# Antibody Fv variants against a bacterial DUF4242 domain-containing protein

The binder covers a largely helical, glutamate-rich face of a bacterial DUF4242 domain-containing protein, together with parts of the adjoining strands.

Target sequence: MDMQLYAIRRRNVSSGPNEMEQAGNRSSEVGEEMKDRIRWIRSYVVKEENGGLGTICIYQAADEEAIREHASRAAIPADEVNPVVDTLVMRDDPKPASEAAS

Starting Fv: VH: EVQLVQSGAEVKKPGESLKISCKGSGYTFADYYIGWVRQMPGKGLEWMGIIFPGSGYTRYSPSFQGQVTISADKSITTAYLQWSSLKASDTAMYYCARVSWFLGNAYAYWGQGTLVTVSS VL: DIVMTQTPLSSPVTLGQPASISCRSSQSGGERVLRERISWLQQRPGQPPRLLIYKASNRASGVPDRFSGSGAGTDFTLKISRVEAEDVGVYYCMQASPSTATFGGGTKVEIK

The two are predicted to dock like this:
């Protein structure tokens, strides 16, 4: 199955961490059911201006229809769905500053 | 507060059926995976499978596929583990646990366990 | 199938001394993704398991800072800096996705 990368902006997914976790669980379960058509790659959970939470997600998918079907079934927004035309990586995401030596 | 409360200990004979329960409270039951874990006497933890109660989606460890049934009833926020015909080798402690996505899918909330004893 | 191999099987420790437990995964699946799925559980005698560490190095709520986790690639370590009597029990590493999990064989920590 040929799949392409998509960037997805999901605005105001939740008002807080519990609701975001619930959304993530629904997203994961629907992804298991649709594993021949989509594959979750990465998400950034972001703070919205109103204090709520949204996401910037990277998925592989057969087409945009698969992304929108996944979002509909998982009851999560898909405010922007854009095919990724290139990937430029300058650095890995940073590690948390935490406990490496403790 | 998230709680998982399991049904009480069971003493059974080989060949009998059994259904044990795990009642979740303090969270949206339908939106969290529940995993089942076996621990035979003096042994380690073994993953048996999971259910997503919102959809009824289940997945089993290959070692337990066809040996047990995992199910859930959303209306009473309860997950189940069920045998149609118990064997003496099913004697074990059985735990349910809730998956925590933000914690890297760690099993952060555990039931107290249900001891199942199967003997002649 | 993923296998999580723990060493040692048993760790007798003098009270107040450190303990170190190792866990190796048979499957890497990308080193960065793997550590995001690694956790450590403590099971005290007669009790259900308790989450200690998630995402390889983060302490769960209420876990004393004498517990620490580290690791990269397929090799992960749990350390107890100063073992206390309440730390007696069996420790398990775990690798999980939302819909699957695999446990290590366990390491028993005892006071000698």

Residues are numbered sequentially along each chain, not by an antibody scheme. The heavy-chain CDRs lie mainly along the target helix from Pro17 to Glu33, with CDR-H3 also reaching target Trp40 and Val45. All structures and effects on binding described here are computed, not measured. Each round mutates the template, meaning the best design so far.

## Heavy-chain Y33N

The binder is changed by Y33N in CDR-H1, and a large impairment of binding is predicted. Tyr33 rests against target Glu29, whereas the variant cannot be placed reliably on the target. Asparagine may be too short to replace the ring, so tyrosine stays.

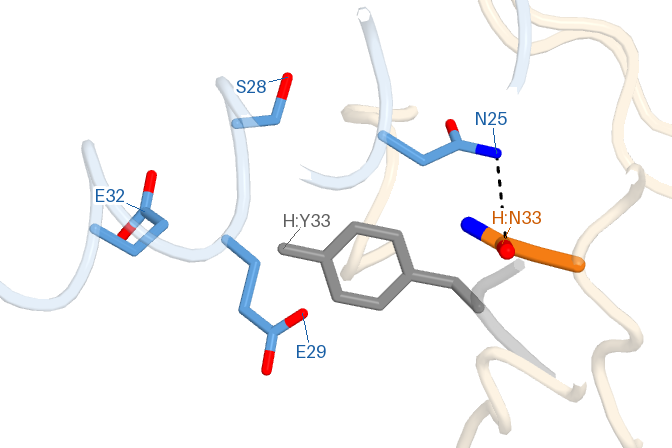
Heavy-chain Y33N near target Asn25, Ser28, Glu29 and Glu32, with the old side chain gray, the new one orange and target residues blue. Only one of the repeated predictions is pictured each time, with dashes for its possible hydrogen bonds; the text counts only contacts that most of the models share.

## Heavy-chain Y32K

Introduced into CDR-H1, Y32K is a major setback for predicted binding. Tyr32 hydrogen-bonds to target Glu21 and lies against both Glu21 and Gln22. Lysine could in principle pair with the glutamate, but it yields no dependable binding mode and is dropped.

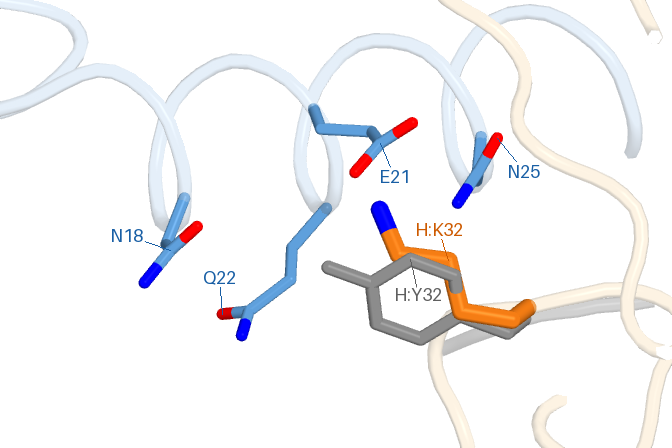
Heavy-chain Y32K, overlaid on the template's pose, near target Glu21 and Gln22.

## Heavy-chain Y32G

For the Y32G variant, we expect much weaker binding than the template's. Glycine removes the side chain that meets target Glu21 and Gln22, and may also loosen the loop. The modelled complex is uncertain, and Tyr32 is retained.

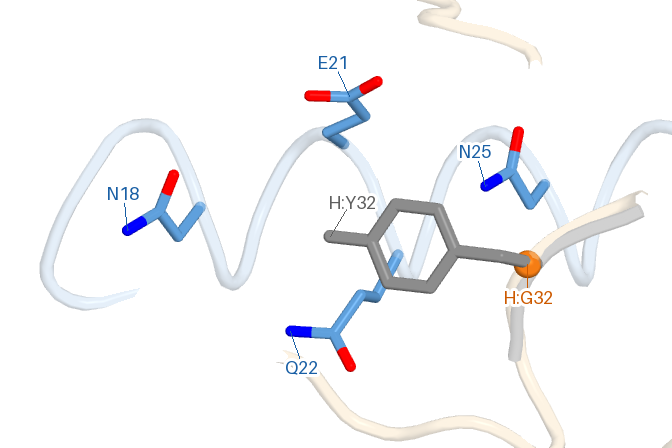
Heavy-chain Y32G near target Asn18, Glu21, Gln22 and Asn25.

## Heavy-chain S55Y

CDR-H2 is changed by S55Y, and severe impairment of modelled binding follows. Ser55 touches and hydrogen-bonds to target Glu29. Tyrosine may be hard to accommodate in these surroundings, although the variant has no trustworthy pose to confirm this. The template is unchanged.

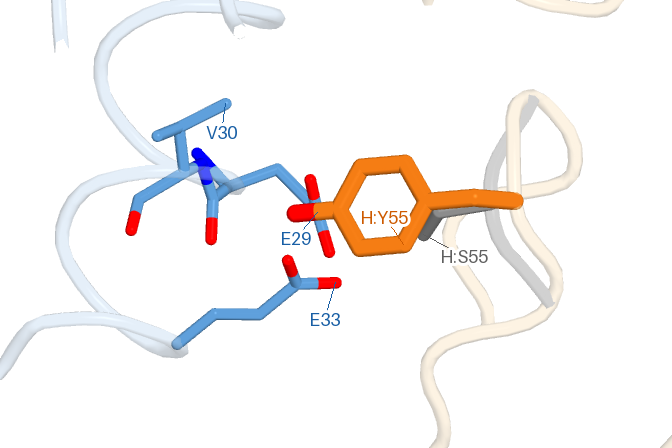
Heavy-chain S55Y, overlaid on the template's pose, near target Glu29, Val30 and Glu33.

## Heavy-chain R59H

Introduced into CDR-H2, R59H is neutral for predicted binding. Arg59 forms a salt bridge with target Glu32, while histidine makes no persistent contact. The bridge therefore seems dispensable in this template, which keeps its arginine.

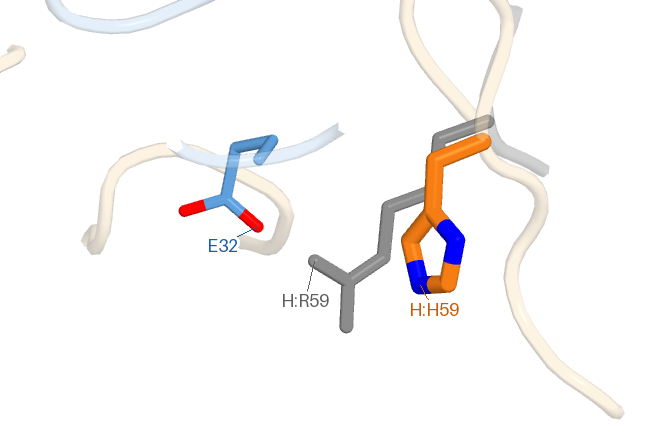
Heavy-chain R59H near target Glu32.

## Heavy-chain D31W

The D31W variant is expected to bind far more weakly than the template. In CDR-H1, Asp31 sits against target Gln22 and Arg26, forms a salt bridge with Arg26 and shares a backbone hydrogen bond with Asn25. Tryptophan leaves the binding mode unresolved, plausibly through lost charge pairing and added bulk, and is discarded.

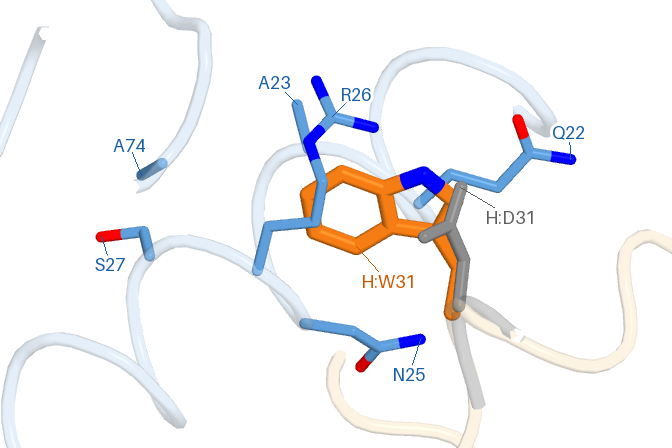
Heavy-chain D31W, overlaid on the template's pose, near target Gln22, Asn25 and Arg26.

## Light-chain P98H

CDR-L3 is changed by P98H, with no net effect on predicted binding. Histidine keeps proline's contact with target Ser28 and adds a hydrogen bond to Glu32. Meanwhile, light-chain Arg32 approaches target Arg42, and their repulsion may offset the new bond. Pro98 stays.

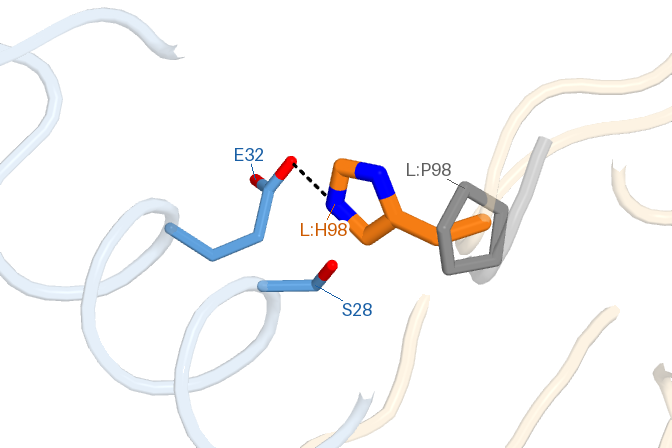
Light-chain P98H near target Ser28 and Glu32.

## Heavy-chain Y57K

Introduced into CDR-H2, Y57K is a large improvement for predicted binding. Tyr57 lies against target Glu29 and Glu32, whereas lysine only grazes Glu29 and Glu33. Nearby, heavy-chain Tyr33 gains a hydrogen bond to target Glu29, and heavy-chain Arg59 shifts its salt bridge from Glu32 to Glu29 while settling against Glu32.

The benefit probably comes from these rearranged neighbors and from added positive charge beside an acidic patch. This variant becomes the template.

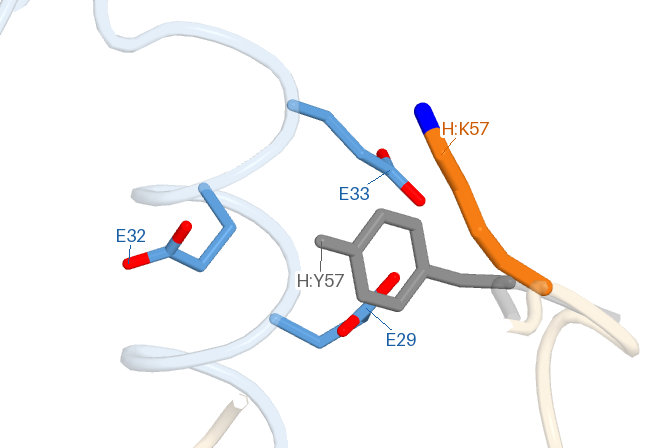
Heavy-chain Y57K near target Glu29, Glu32 and Glu33.

## Heavy-chain F52K

For the F52K variant, we expect binding far weaker than the new template's. Phe52 of CDR-H2 spans target Asn25, Arg26 and Glu29, and no reliable complex emerges with lysine. Losing the flat ring is a likely cause, perhaps compounded by repulsion from Arg26. Phe52 is kept.

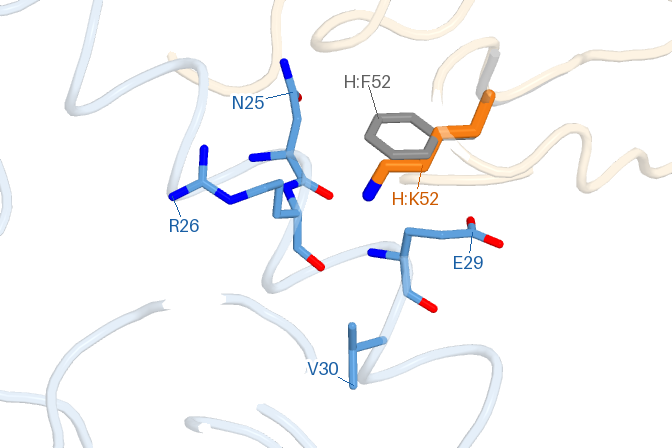
Heavy-chain F52K, overlaid on the template's pose, near target Asn25, Arg26 and Glu29.

## Heavy-chain Y32R

The template is changed by Y32R, and the predicted result is heavily impaired binding. Tyrosine's contacts with target Glu21 and Gln22 give way to an uncertain pose. As with lysine, positive charge appears to be no substitute for the phenol ring, and the mutation is dropped.

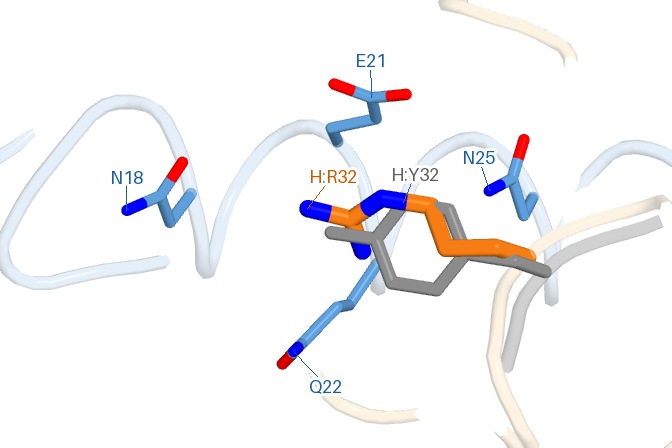
Heavy-chain Y32R near target Asn18, Glu21, Gln22 and Asn25.

## Heavy-chain R59D

In this template, R59D is a major setback for computed binding. Aspartate retains neither arginine's salt bridge with target Glu29 nor its contact with Glu32. Light-chain Glu31 also loses a salt bridge with target Arg39, and extra packing elsewhere does not compensate.

Histidine is tolerated here, albeit in the starting design, which suggests that repulsion from the glutamates adds to the cost. Arg59 remains.

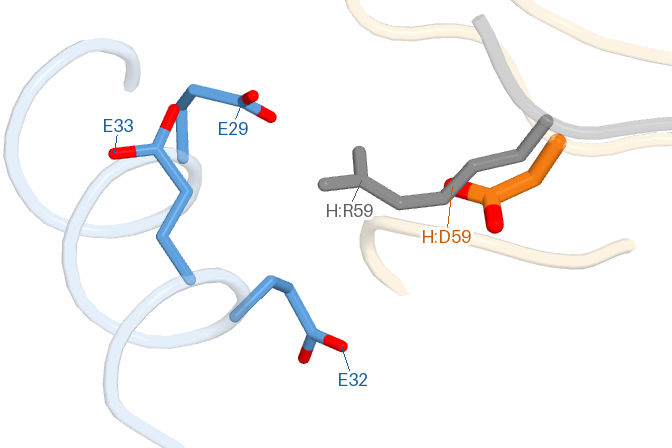
Heavy-chain R59D near target Glu29, Glu32 and Glu33.

## Heavy-chain W101L

For the W101L variant in CDR-H3, we expect stronger binding than the template's. Leucine preserves the backbone hydrogen bond to target Glu21 and the packing against Glu21 and Gly24, but gives up the contact with target Trp40. The contacts do not explain the gain, though a smaller side chain may fit the helix more easily. W101L joins Y57K in the template.

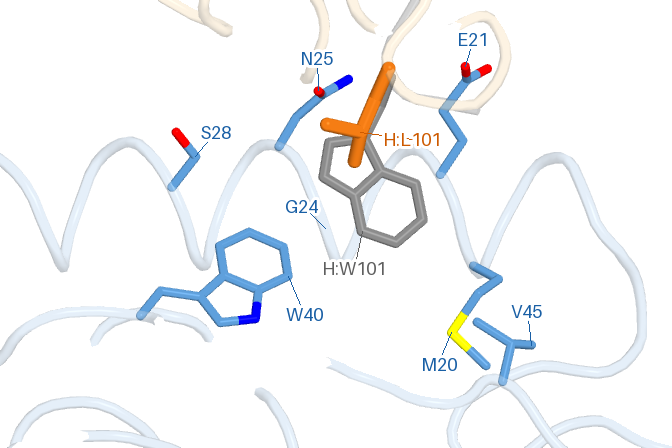
Heavy-chain W101L near target Glu21, Gly24 and Trp40.

## Light-chain I38L

CDR-L1 is changed by I38L, and no net effect on binding is predicted. Neither side chain consistently reaches the target. Heavy-chain Ser55 loses its hydrogen bond to target Glu29 at no evident cost, and the round leaves the template unchanged.

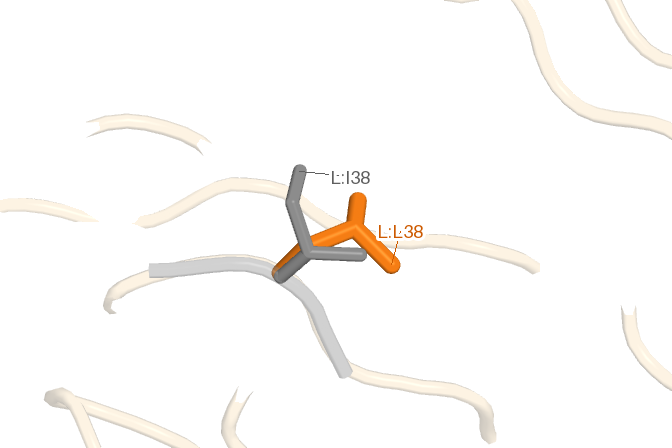
Light-chain I38L, with no target residue close enough to draw.

## Heavy-chain F52Q

Introduced into the template, F52Q sets predicted binding back sharply and is not kept. Without the ring across target Asn25, Arg26 and Glu29, the Fv again lacks a well-defined placement. Since glutamine is uncharged, lost aromatic packing is the simplest explanation for both this result and that of F52K.

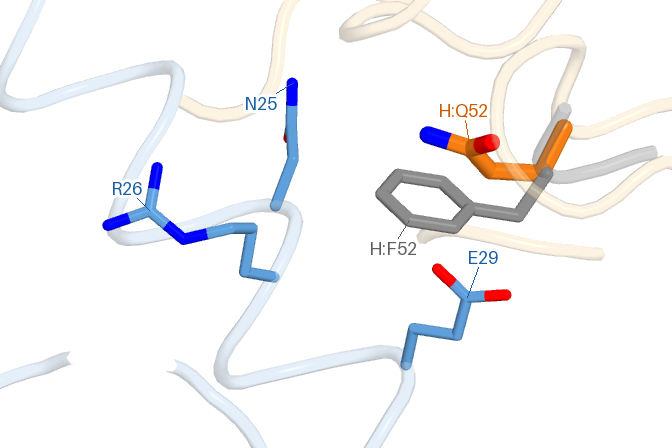
Heavy-chain F52Q near target Asn25, Arg26 and Glu29.

## Light-chain R32E

The R32E variant is expected to bind on par with the template. In CDR-L1, Arg32 has no stable target contact, while glutamate comes near the like-charged target Asp92. Any repulsion seems to matter little, and Arg32 stays.

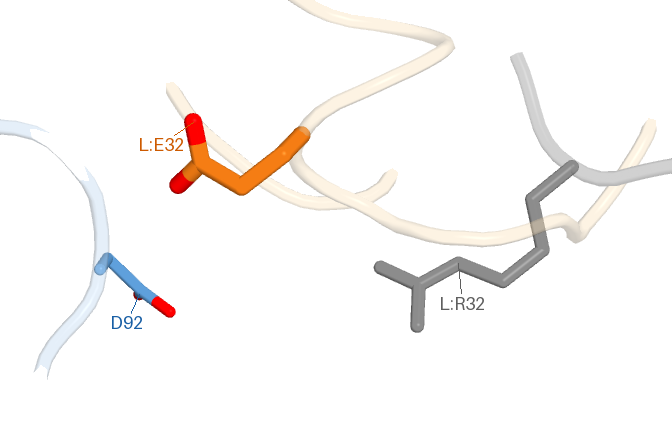
Light-chain R32E near target Asp92, with the template overlaid on the variant's pose.

## Heavy-chain S55Y in the Y57K/W101L template

The binder is again changed by S55Y, this time with no net effect on predicted binding. Tyrosine trades serine's hydrogen bond to target Glu29 for packing against Arg26, Glu29 and Val30, and heavy-chain Lys57 now rests against target Glu29 and Glu33.

The earlier removal of heavy-chain Tyr57 may leave room for this ring, but the two templates also differ by W101L, so the cause is not isolated. Ser55 is retained.

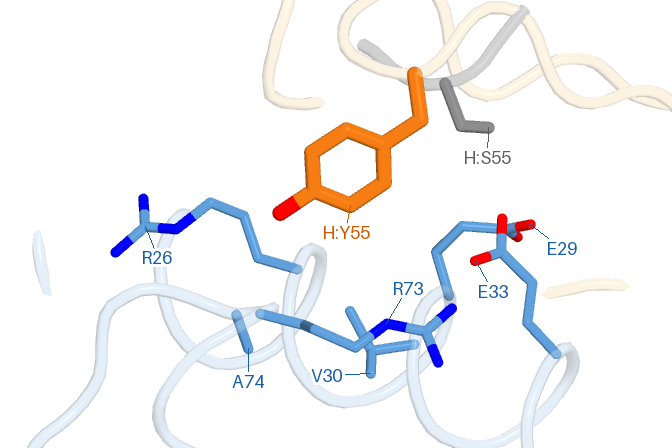
Heavy-chain S55Y near target Arg26, Glu29, Val30 and Glu33.

## The heavy-chain Y57K/W101L design

The best design overall carries heavy-chain Y57K and W101L. Its interface is modelled with confidence, and it is predicted to bind far better than the starting Fv.

Final Fv: VH: EVQLVQSGAEVKKPGESLKISCKGSGYTFADYYIGWVRQMPGKGLEWMGIIFPGSGKTRYSPSFQGQVTISADKSITTAYLQWSSLKASDTAMYYCARVSLFLGNAYAYWGQGTLVTVSS VL: DIVMTQTPLSSPVTLGQPASISCRSSQSGGERVLRERISWLQQRPGQPPRLLIYKASNRASGVPDRFSGSGAGTDFTLKISRVEAEDVGVYYCMQASPSTATFGGGTKVEIK

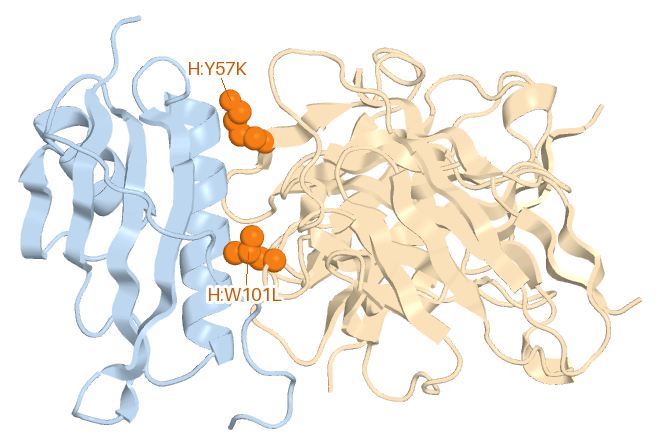
The whole complex, with the target pale blue, the binder pale orange and the side chains of heavy-chain Y57K and W101L as orange spheres.

The predictions favor a binder that covers the target helix with aromatic rings at heavy-chain Tyr32, Tyr33 and Phe52, and pairs heavy-chain Asp31 with target Arg26. Every replacement tried at these positions is strongly disfavored. Around target Glu21, heavy-chain Leu101 and Phe102 supply hydrophobic packing and backbone hydrogen bonds. Leucine is preferred to tryptophan at 101, while 102 is untested.

Beside target Glu29, Glu32 and Glu33, the predictions favor lysine over tyrosine at heavy-chain 57 and accept arginine or, in the starting design, histidine at heavy-chain 59. The light-chain mutations tried make little difference. The changes to avoid are removing the rings at heavy-chain 32, 33 or 52, replacing heavy-chain Asp31 with a bulky neutral residue, placing an acid at heavy-chain 59 and, probably, combining tyrosines at heavy-chain 55 and 57.